The starting design is an 82-residue minibinder that lays a short strand alongside a strand of its target and rests a helix against the target's helical face. That target is the acetolactate synthase small subunit from Eubacteriales, or possibly one domain of it. Every structure and binding verdict here comes from computation, not experiment.

Target sequence: MKKFTIDLFVNNRFGVLNRITGLYCKRAYNIESIQAGPTEIPGCTKIEIVSTGDDYMRTQVISQLEKLYDVRKVELLSEMDGE

Starting design: QPKSYLWSGISVNIPLNPKPLAVFIFILKKLDYVFAKGLSTDGIEEEVKKKLKKSGLSEKEKEEMFKIYKKLLKQVEKLQAQ

A model of the two together, with the target as the first chain:
Amino acid sequence: MKKFTIDLFVNNRFGVLNRITGLYCKRAYNIESIQAGPTEIPGCTKIEIVSTGDDYMRTQVISQLEKLYDVRKVELLSEMDGE
Amino acid sequence: QPKSYLWSGISVNIPLNPKPLAVFIFILKKLDYVFAKGLSTDGIEEEVKKKLKKSGLSEKEKEEMFKIYKKLLKQVEKLQAQ
Repeated sequence: MKKFTIDLFVNNRFGVLNRITGLYCKRAYNIESIQAGPTEIPGCTKIEIVSTGDDYMRTQVISQLEKLYDVRKVELLSEMDGE
Repeated sequence: QPKSYLWSGISVNIPLNPKPLAVFIFILKKLDYVFAKGLSTDGIEEEVKKKLKKSGLSEKEKEEMFKIYKKLLKQVEKLQAQ
């Protein structure tokens, strides 16, 4: 089990954060923290989620998030690769 | 005009089990709806207290979730005031 951080770049629309967190809840993925803020791109919001899981869970959550309607991009950050 | 709304500047730590996450999602849905429709936040606190009573959370978990609710509410009120 490792902590990992993902950045989601999403359309800034009603309900997008609810759909993202709903996915985590439905799949029983944990959330340790959520941060959301604007980007330099108009209409685009960055949502950063810290989770704990194995490599399979990490790959699955990224794939599932990428399929959501308002999600433009999902990036895996490596700075949370700790012991 | 449509306003960009999002939980700008929020940072929320959520315990790892499903019950607190479900309560968090309930709170987020209520606040998102009220903000999106331009409605008053009146009455949401009572709904949150009722949800917490039925949640099966410990008293400590209820206190933490209520604090999270208050933080999110302040963000909504700030955005409504522009």

Binder Gly9, Val12 and Ile14 form backbone hydrogen bonds with target Ala36, Ile34 and Glu32, respectively. From the binder's first helix, Leu21, Ile25 and Leu28 cover a patch that includes target Leu17, Thr21, Tyr24 and Cys25, while Asp32 and Ala36 meet target Phe14. Each candidate is made from, and compared with, the best design so far, called the parent sequence.

The first candidate changes binder serine 4 to asparagine, in the N-terminal loop. Think of it as a predicted upgrade to binding. Serine rests against target Asn12, whereas asparagine only grazes it, so the contacts do not explain the gain. Asn4 joins the parent sequence.

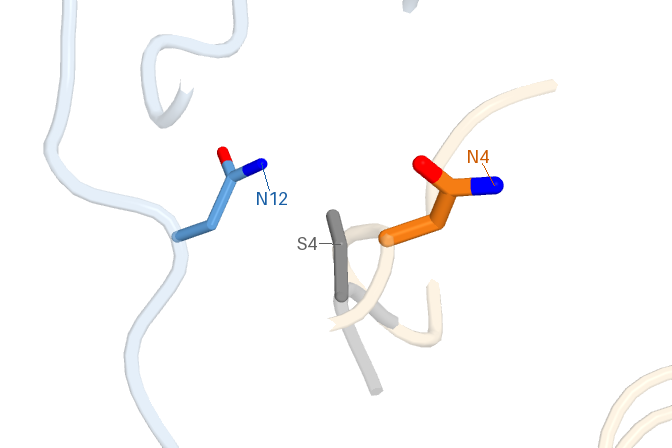
Serine 4 to asparagine beside target Asn12, with the old side chain gray, the new one orange and target residues blue. In every panel, a dashed line is a polar contact in that particular model; the description keeps to bonds found in a majority of the models.

The tyrosine 5 to glutamate variant, altered in the same loop, is predicted to be a much weaker binder than the parent. Tyrosine lies against target Val16, Leu17 and Thr45 and hydrogen-bonds to the Leu17 backbone. Glutamate trades all this for contact and a hydrogen bond with target Asn12. A charged side chain is probably a poor substitute for a ring on this largely nonpolar patch. Tyr5 stays.

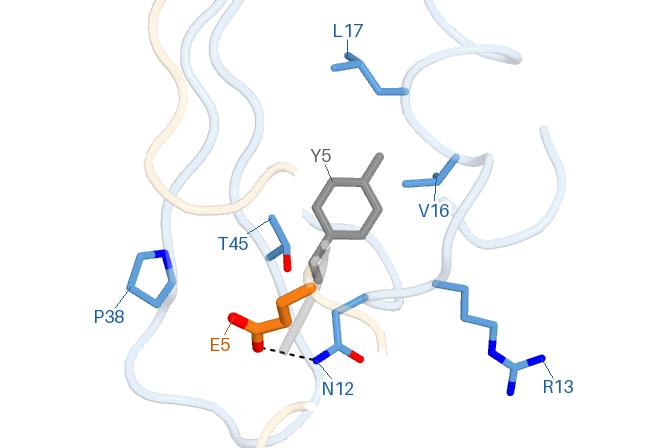
Tyrosine 5 to glutamate, with target Asn12, Val16, Leu17 and Thr45.

Swapping serine 8 to alanine, just before the binder's strand, makes the design stick less tightly in the model. Serine brushes target Ala36, Gly37 and Pro38, and alanine brushes only Ala36. The hydroxyl may help shape the loop, though such faint contacts are thin evidence. The parent keeps serine.

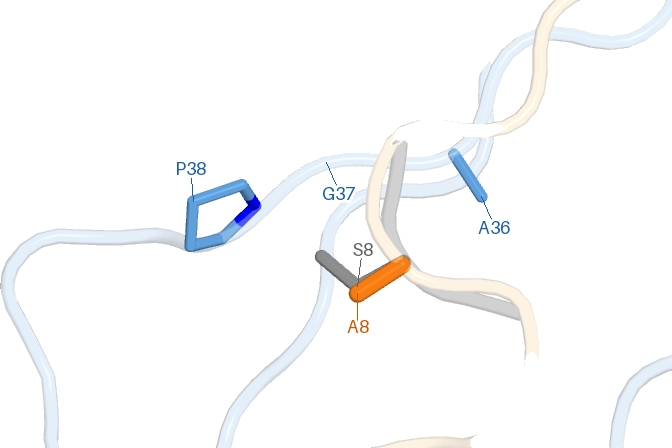
Serine 8 to alanine, with target Ala36, Gly37 and Pro38.

Judged against the parent, aspartate 32 to tyrosine in the binder's helix confers diminished predicted binding. Tyrosine keeps aspartate's contact with target Phe14 and also reaches Gly15, but binder Ala36 loses its own contact with Phe14. The bulky ring may disturb the fit, or the acid may be missed. The swap is dropped.

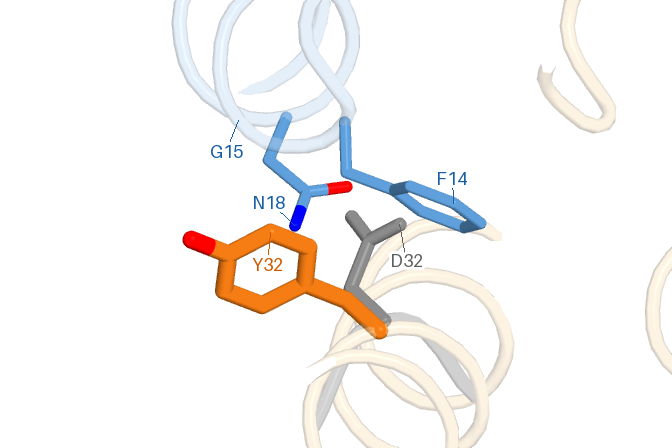
Aspartate 32 to tyrosine, with target Phe14, Gly15 and Asn18.

Think of leucine 21 to aspartate, earlier in that helix, as a large downgrade to modelled binding. Leucine nestles among target Tyr24, Cys25 and Ile31, while aspartate finds no lasting partner. Binder Pro20 picks up Tyr24 and Cys25 without rescuing the result. A short, charged group likely cannot fill this hydrophobic site and is costly to strip of water. Leu21 remains.

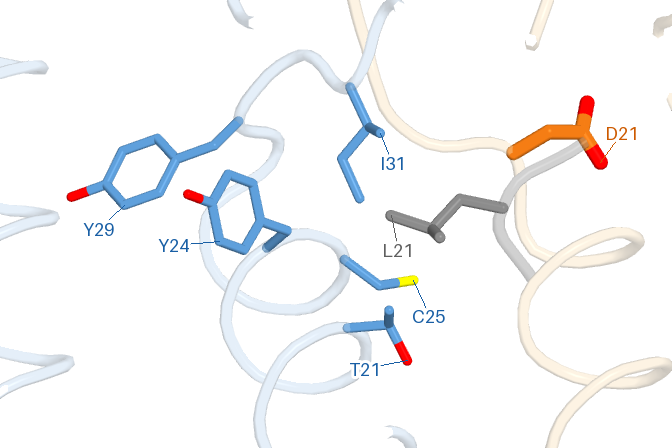
Leucine 21 to aspartate, with target Tyr24, Cys25 and Ile31.

The next candidate takes binder aspartate 32 to leucine and is predicted to be far weaker than the parent. Aspartate sits against target Phe14, but the leucine variant cannot be placed reliably on the target, so there are no new contacts to interpret. Together with the tyrosine result, this suggests that the position needs more than a hydrophobic partner for Phe14. The parent is unchanged.

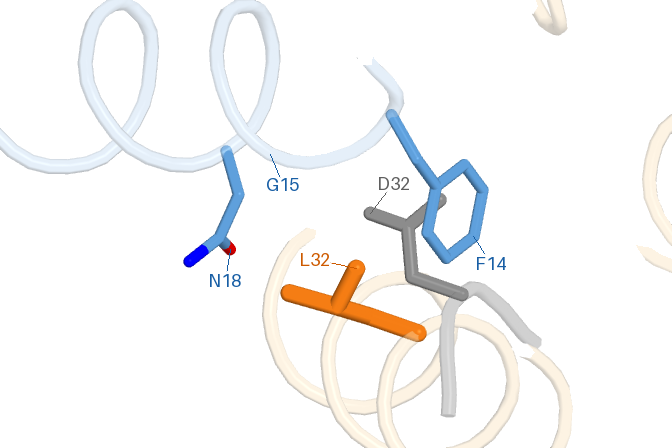
Aspartate 32 to leucine, with target Phe14, Gly15 and Asn18.

Changing asparagine 13 to leucine, just past the binder's strand, loosens the expected hold on the target. Asparagine lightly touches target Glu32, Ser33 and Gln35. Leucine settles against Ser33, and binder Val12 gains contact with target Ile34. The closer packing does not pay, perhaps because this polar stretch suits an amide better than a hydrocarbon. Asn13 is retained.

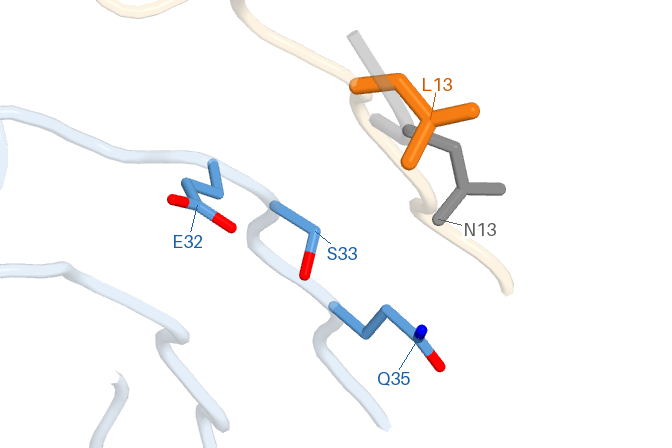
Asparagine 13 to leucine, with target Glu32, Ser33 and Gln35.

Against the parent, isoleucine 10 to threonine, within the binder's strand, confers sharply diminished computed binding. Both residues make the backbone hydrogen bond to target Ala36, and binder Tyr5, Ser11 and Val12 even gain contacts, so the contacts leave the loss unexplained. One possibility is that isoleucine's nonpolar bulk supports the paired strands. Ile10 stays.

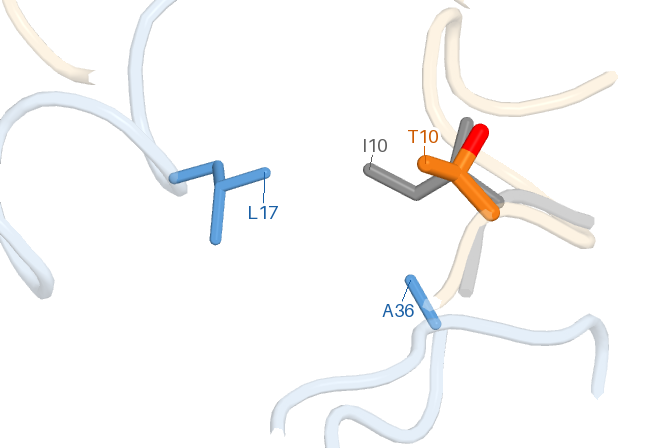
Isoleucine 10 to threonine, with target Leu17 and Ala36.

Leucine 16 to methionine, in the loop between the binder's strand and helix, counts as a predicted upgrade. In the parent, leucine touches target Ile31 and shares a backbone hydrogen bond with it. Methionine lies against target Asn30 and Glu32 instead. Its flexible, unbranched chain may fit this edge more easily, although the contact shift alone does not establish that. Met16 is carried forward.

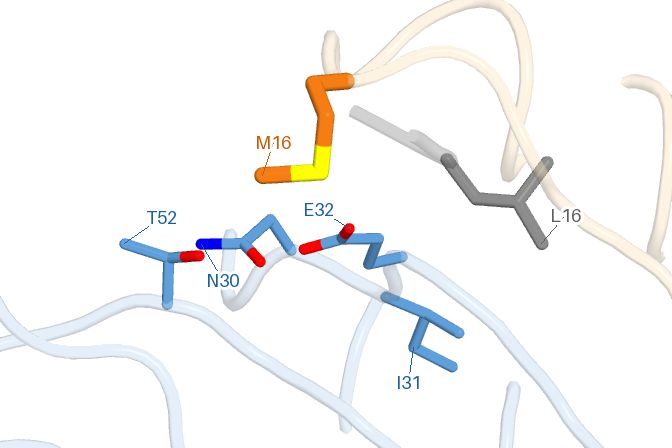
Leucine 16 to methionine, with the old binder laid onto the new pose, near target Asn30, Ile31 and Glu32.

A candidate combining tyrosine 5 to tryptophan and serine 8 to tyrosine is modelled as a much weaker binder than the parent. Tryptophan keeps contact with target Asn12 but gives up Val16, Thr45 and the hydrogen bond to the Leu17 backbone. The new Tyr8 leans on target Pro38, which serine only brushed, and binder Asp32 gains a hydrogen bond to target Asn18. Losing the Tyr5 contacts is a plausible cause, but the two swaps cannot be separated. Neither is kept.

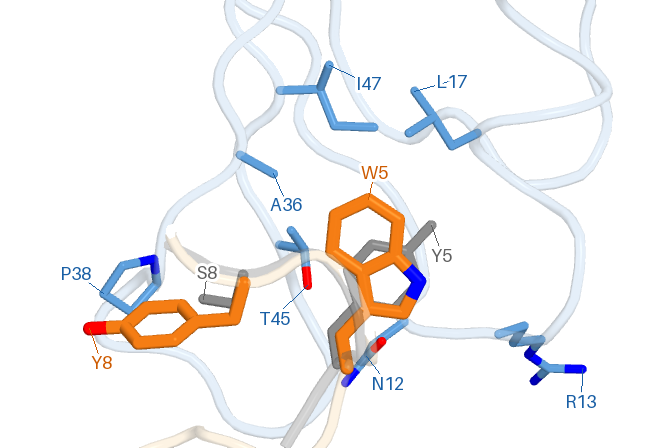
Tyrosine 5 to tryptophan and serine 8 to tyrosine, with target Asn12, Leu17, Pro38 and Thr45.

Put simply, isoleucine 14 to threonine in the connecting loop, together with proline 18 to tyrosine near the start of the helix, is predicted to make the binder stick more tightly. Isoleucine contacts target Ile31 and bonds to the backbone of target Glu32, whereas threonine only skims both. Tyrosine reaches target Cys25, where proline had no consistent contact. The loop also shifts: binder Pro15 meets target Glu32, and Met16 exchanges its contacts for a backbone hydrogen bond with target Ile31. The added ring may help, but neither swap is tested alone. Both enter the parent sequence.

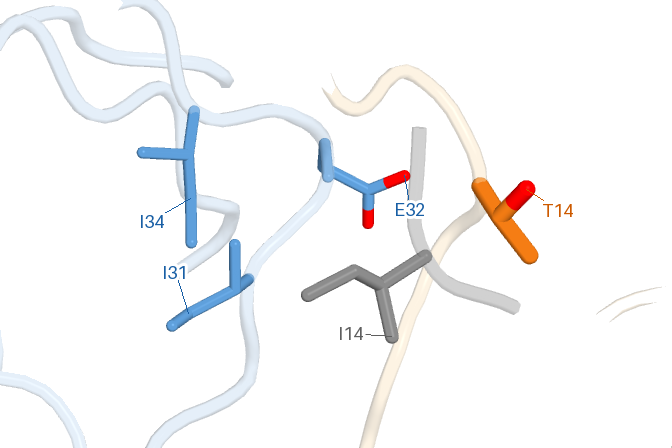
Isoleucine 14 to threonine, with target Ile31, Glu32 and Ile34.

Alanine 36 to lysine, farther along the binder's helix, confers essentially no change in predicted binding. Either residue touches target Phe14, and binder Phe35 now does too. Lysine's hydrocarbon stem may do the same job as alanine's methyl group. The parent keeps alanine.

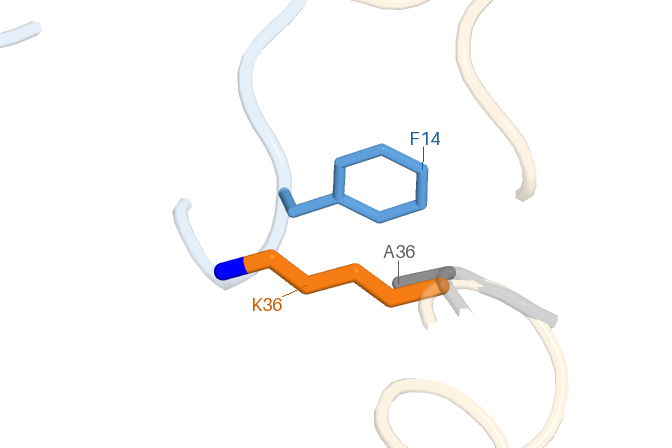
Alanine 36 to lysine, with target Phe14.

Binder aspartate 32 to tyrosine returns on the updated parent, where it amounts to a large predicted downgrade. In place of aspartate's contact with target Phe14, the model offers no trustworthy arrangement of the complex. Tyrosine has now fared poorly in both backgrounds, which points to a mismatch with the site. It is set aside.

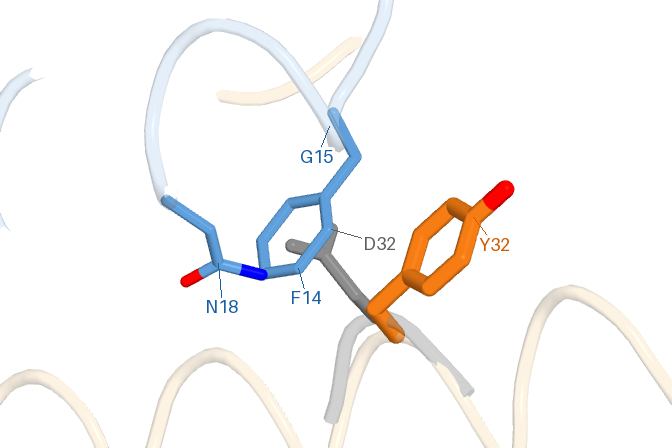
Aspartate 32 to tyrosine on the updated parent, with target Phe14, Gly15 and Asn18.

The aspartate 32 to glutamate variant is predicted to be a stronger binder than the parent. Where aspartate rests on target Phe14, glutamate hydrogen-bonds to the backbone of target Gly15. Binder Phe35 gains contact with Phe14 and Leu21 with target Thr21, while Pro15 loses target Glu32. The extra methylene plausibly brings the carboxylate within reach of the backbone just ahead of the target's helix. A preference for an acid would also fit the tyrosine and leucine results. Glutamate is adopted.

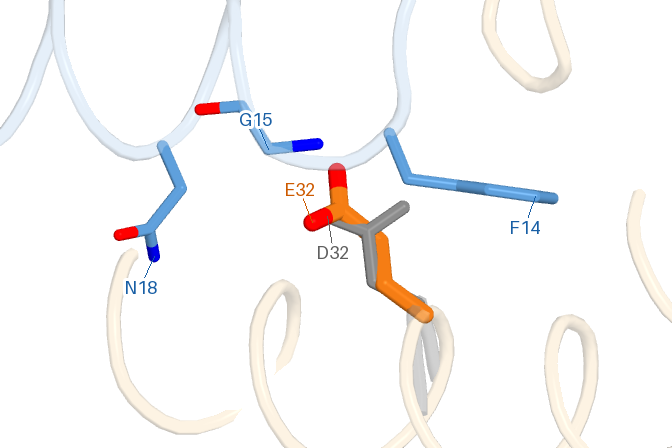
Aspartate 32 to glutamate, with target Phe14, Gly15 and Asn18.

Swapping valine 12 to asparagine in the binder's strand makes the design stick far less tightly in the model. The backbone hydrogen bond to target Ile34 survives, but binder Phe24 loses contact with that residue. Valine is nonpolar and favors strands, so it may hold together a hydrophobic cluster that asparagine unsettles. Val12 stays.

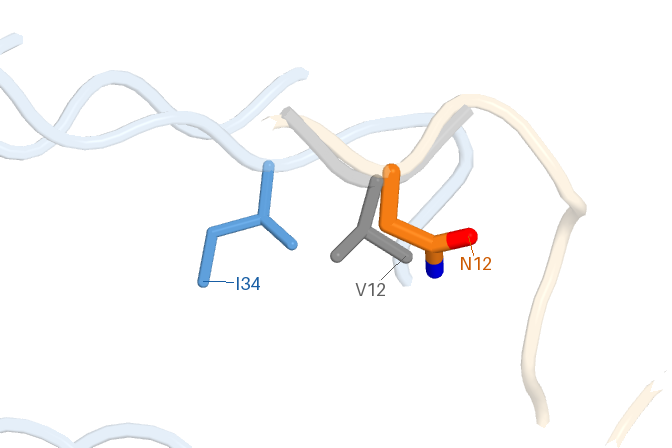
Valine 12 to asparagine, with target Ile34.

Judged against the parent, binder methionine 16 to phenylalanine confers greatly diminished predicted binding. Phenylalanine keeps the backbone hydrogen bond to target Ile31 and adds packing against it, so lost contact is not the explanation. A rigid ring may strain a loop that accommodates leucine and does better with methionine. Met16 remains.

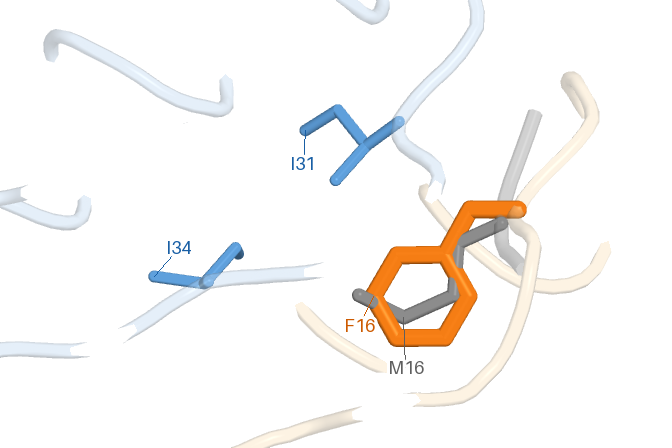
Methionine 16 to phenylalanine, with target Ile31 and Ile34.

The best design overall carries serine 4 to asparagine, isoleucine 14 to threonine, leucine 16 to methionine, proline 18 to tyrosine and aspartate 32 to glutamate. It is predicted to bind far better than the starting design, and its interface is modelled with confidence.

Final design: QPKNYLWSGISVNTPMNYKPLAVFIFILKKLEYVFAKGLSTDGIEEEVKKKLKKSGLSEKEKEEMFKIYKKLLKQVEKLQAQ

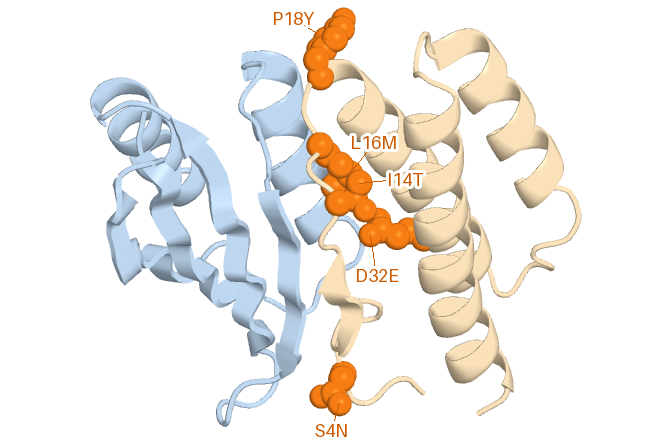
The whole final complex, with the target pale blue, the binder pale orange and side chains that differ from the start shown as orange spheres.

For this target, the predictions favor a binder that pairs with its strand and covers the neighboring helix. Backbone hydrogen bonds join binder Gly9 and Ile10 to target Ala36, Val12 to target Ile34, and Met16 to target Ile31. Side chains matter there too: the preferred residues are nonpolar and branched at binder positions 10 and 12, flexible at 16, and polar at 13, where asparagine joins Ser11 in hydrogen-bonding to target Gln35.

Over the target's helix, the predictions favor leucine at binder position 21, against target Thr21, Tyr24, Cys25 and Ile31. Binder Tyr18, Phe24, Ile25 and Leu28 extend that cover, though none is tested alone. Binder position 5 does best with tyrosine, which combines packing with a hydrogen bond to the target's Leu17 backbone, and position 32 with glutamate, which reaches the target's Gly15 backbone. Asn4 and Ser8 are favored for less clear reasons, and position 36 accepts alanine or lysine.

The predictions argue against an acid at binder position 5 or 21, the polar replacements tried at 10 and 12, leucine at 13, phenylalanine at 16, and leucine or tyrosine at 32. Added contact alone is a poor guide, since several candidates gain it while losing predicted binding.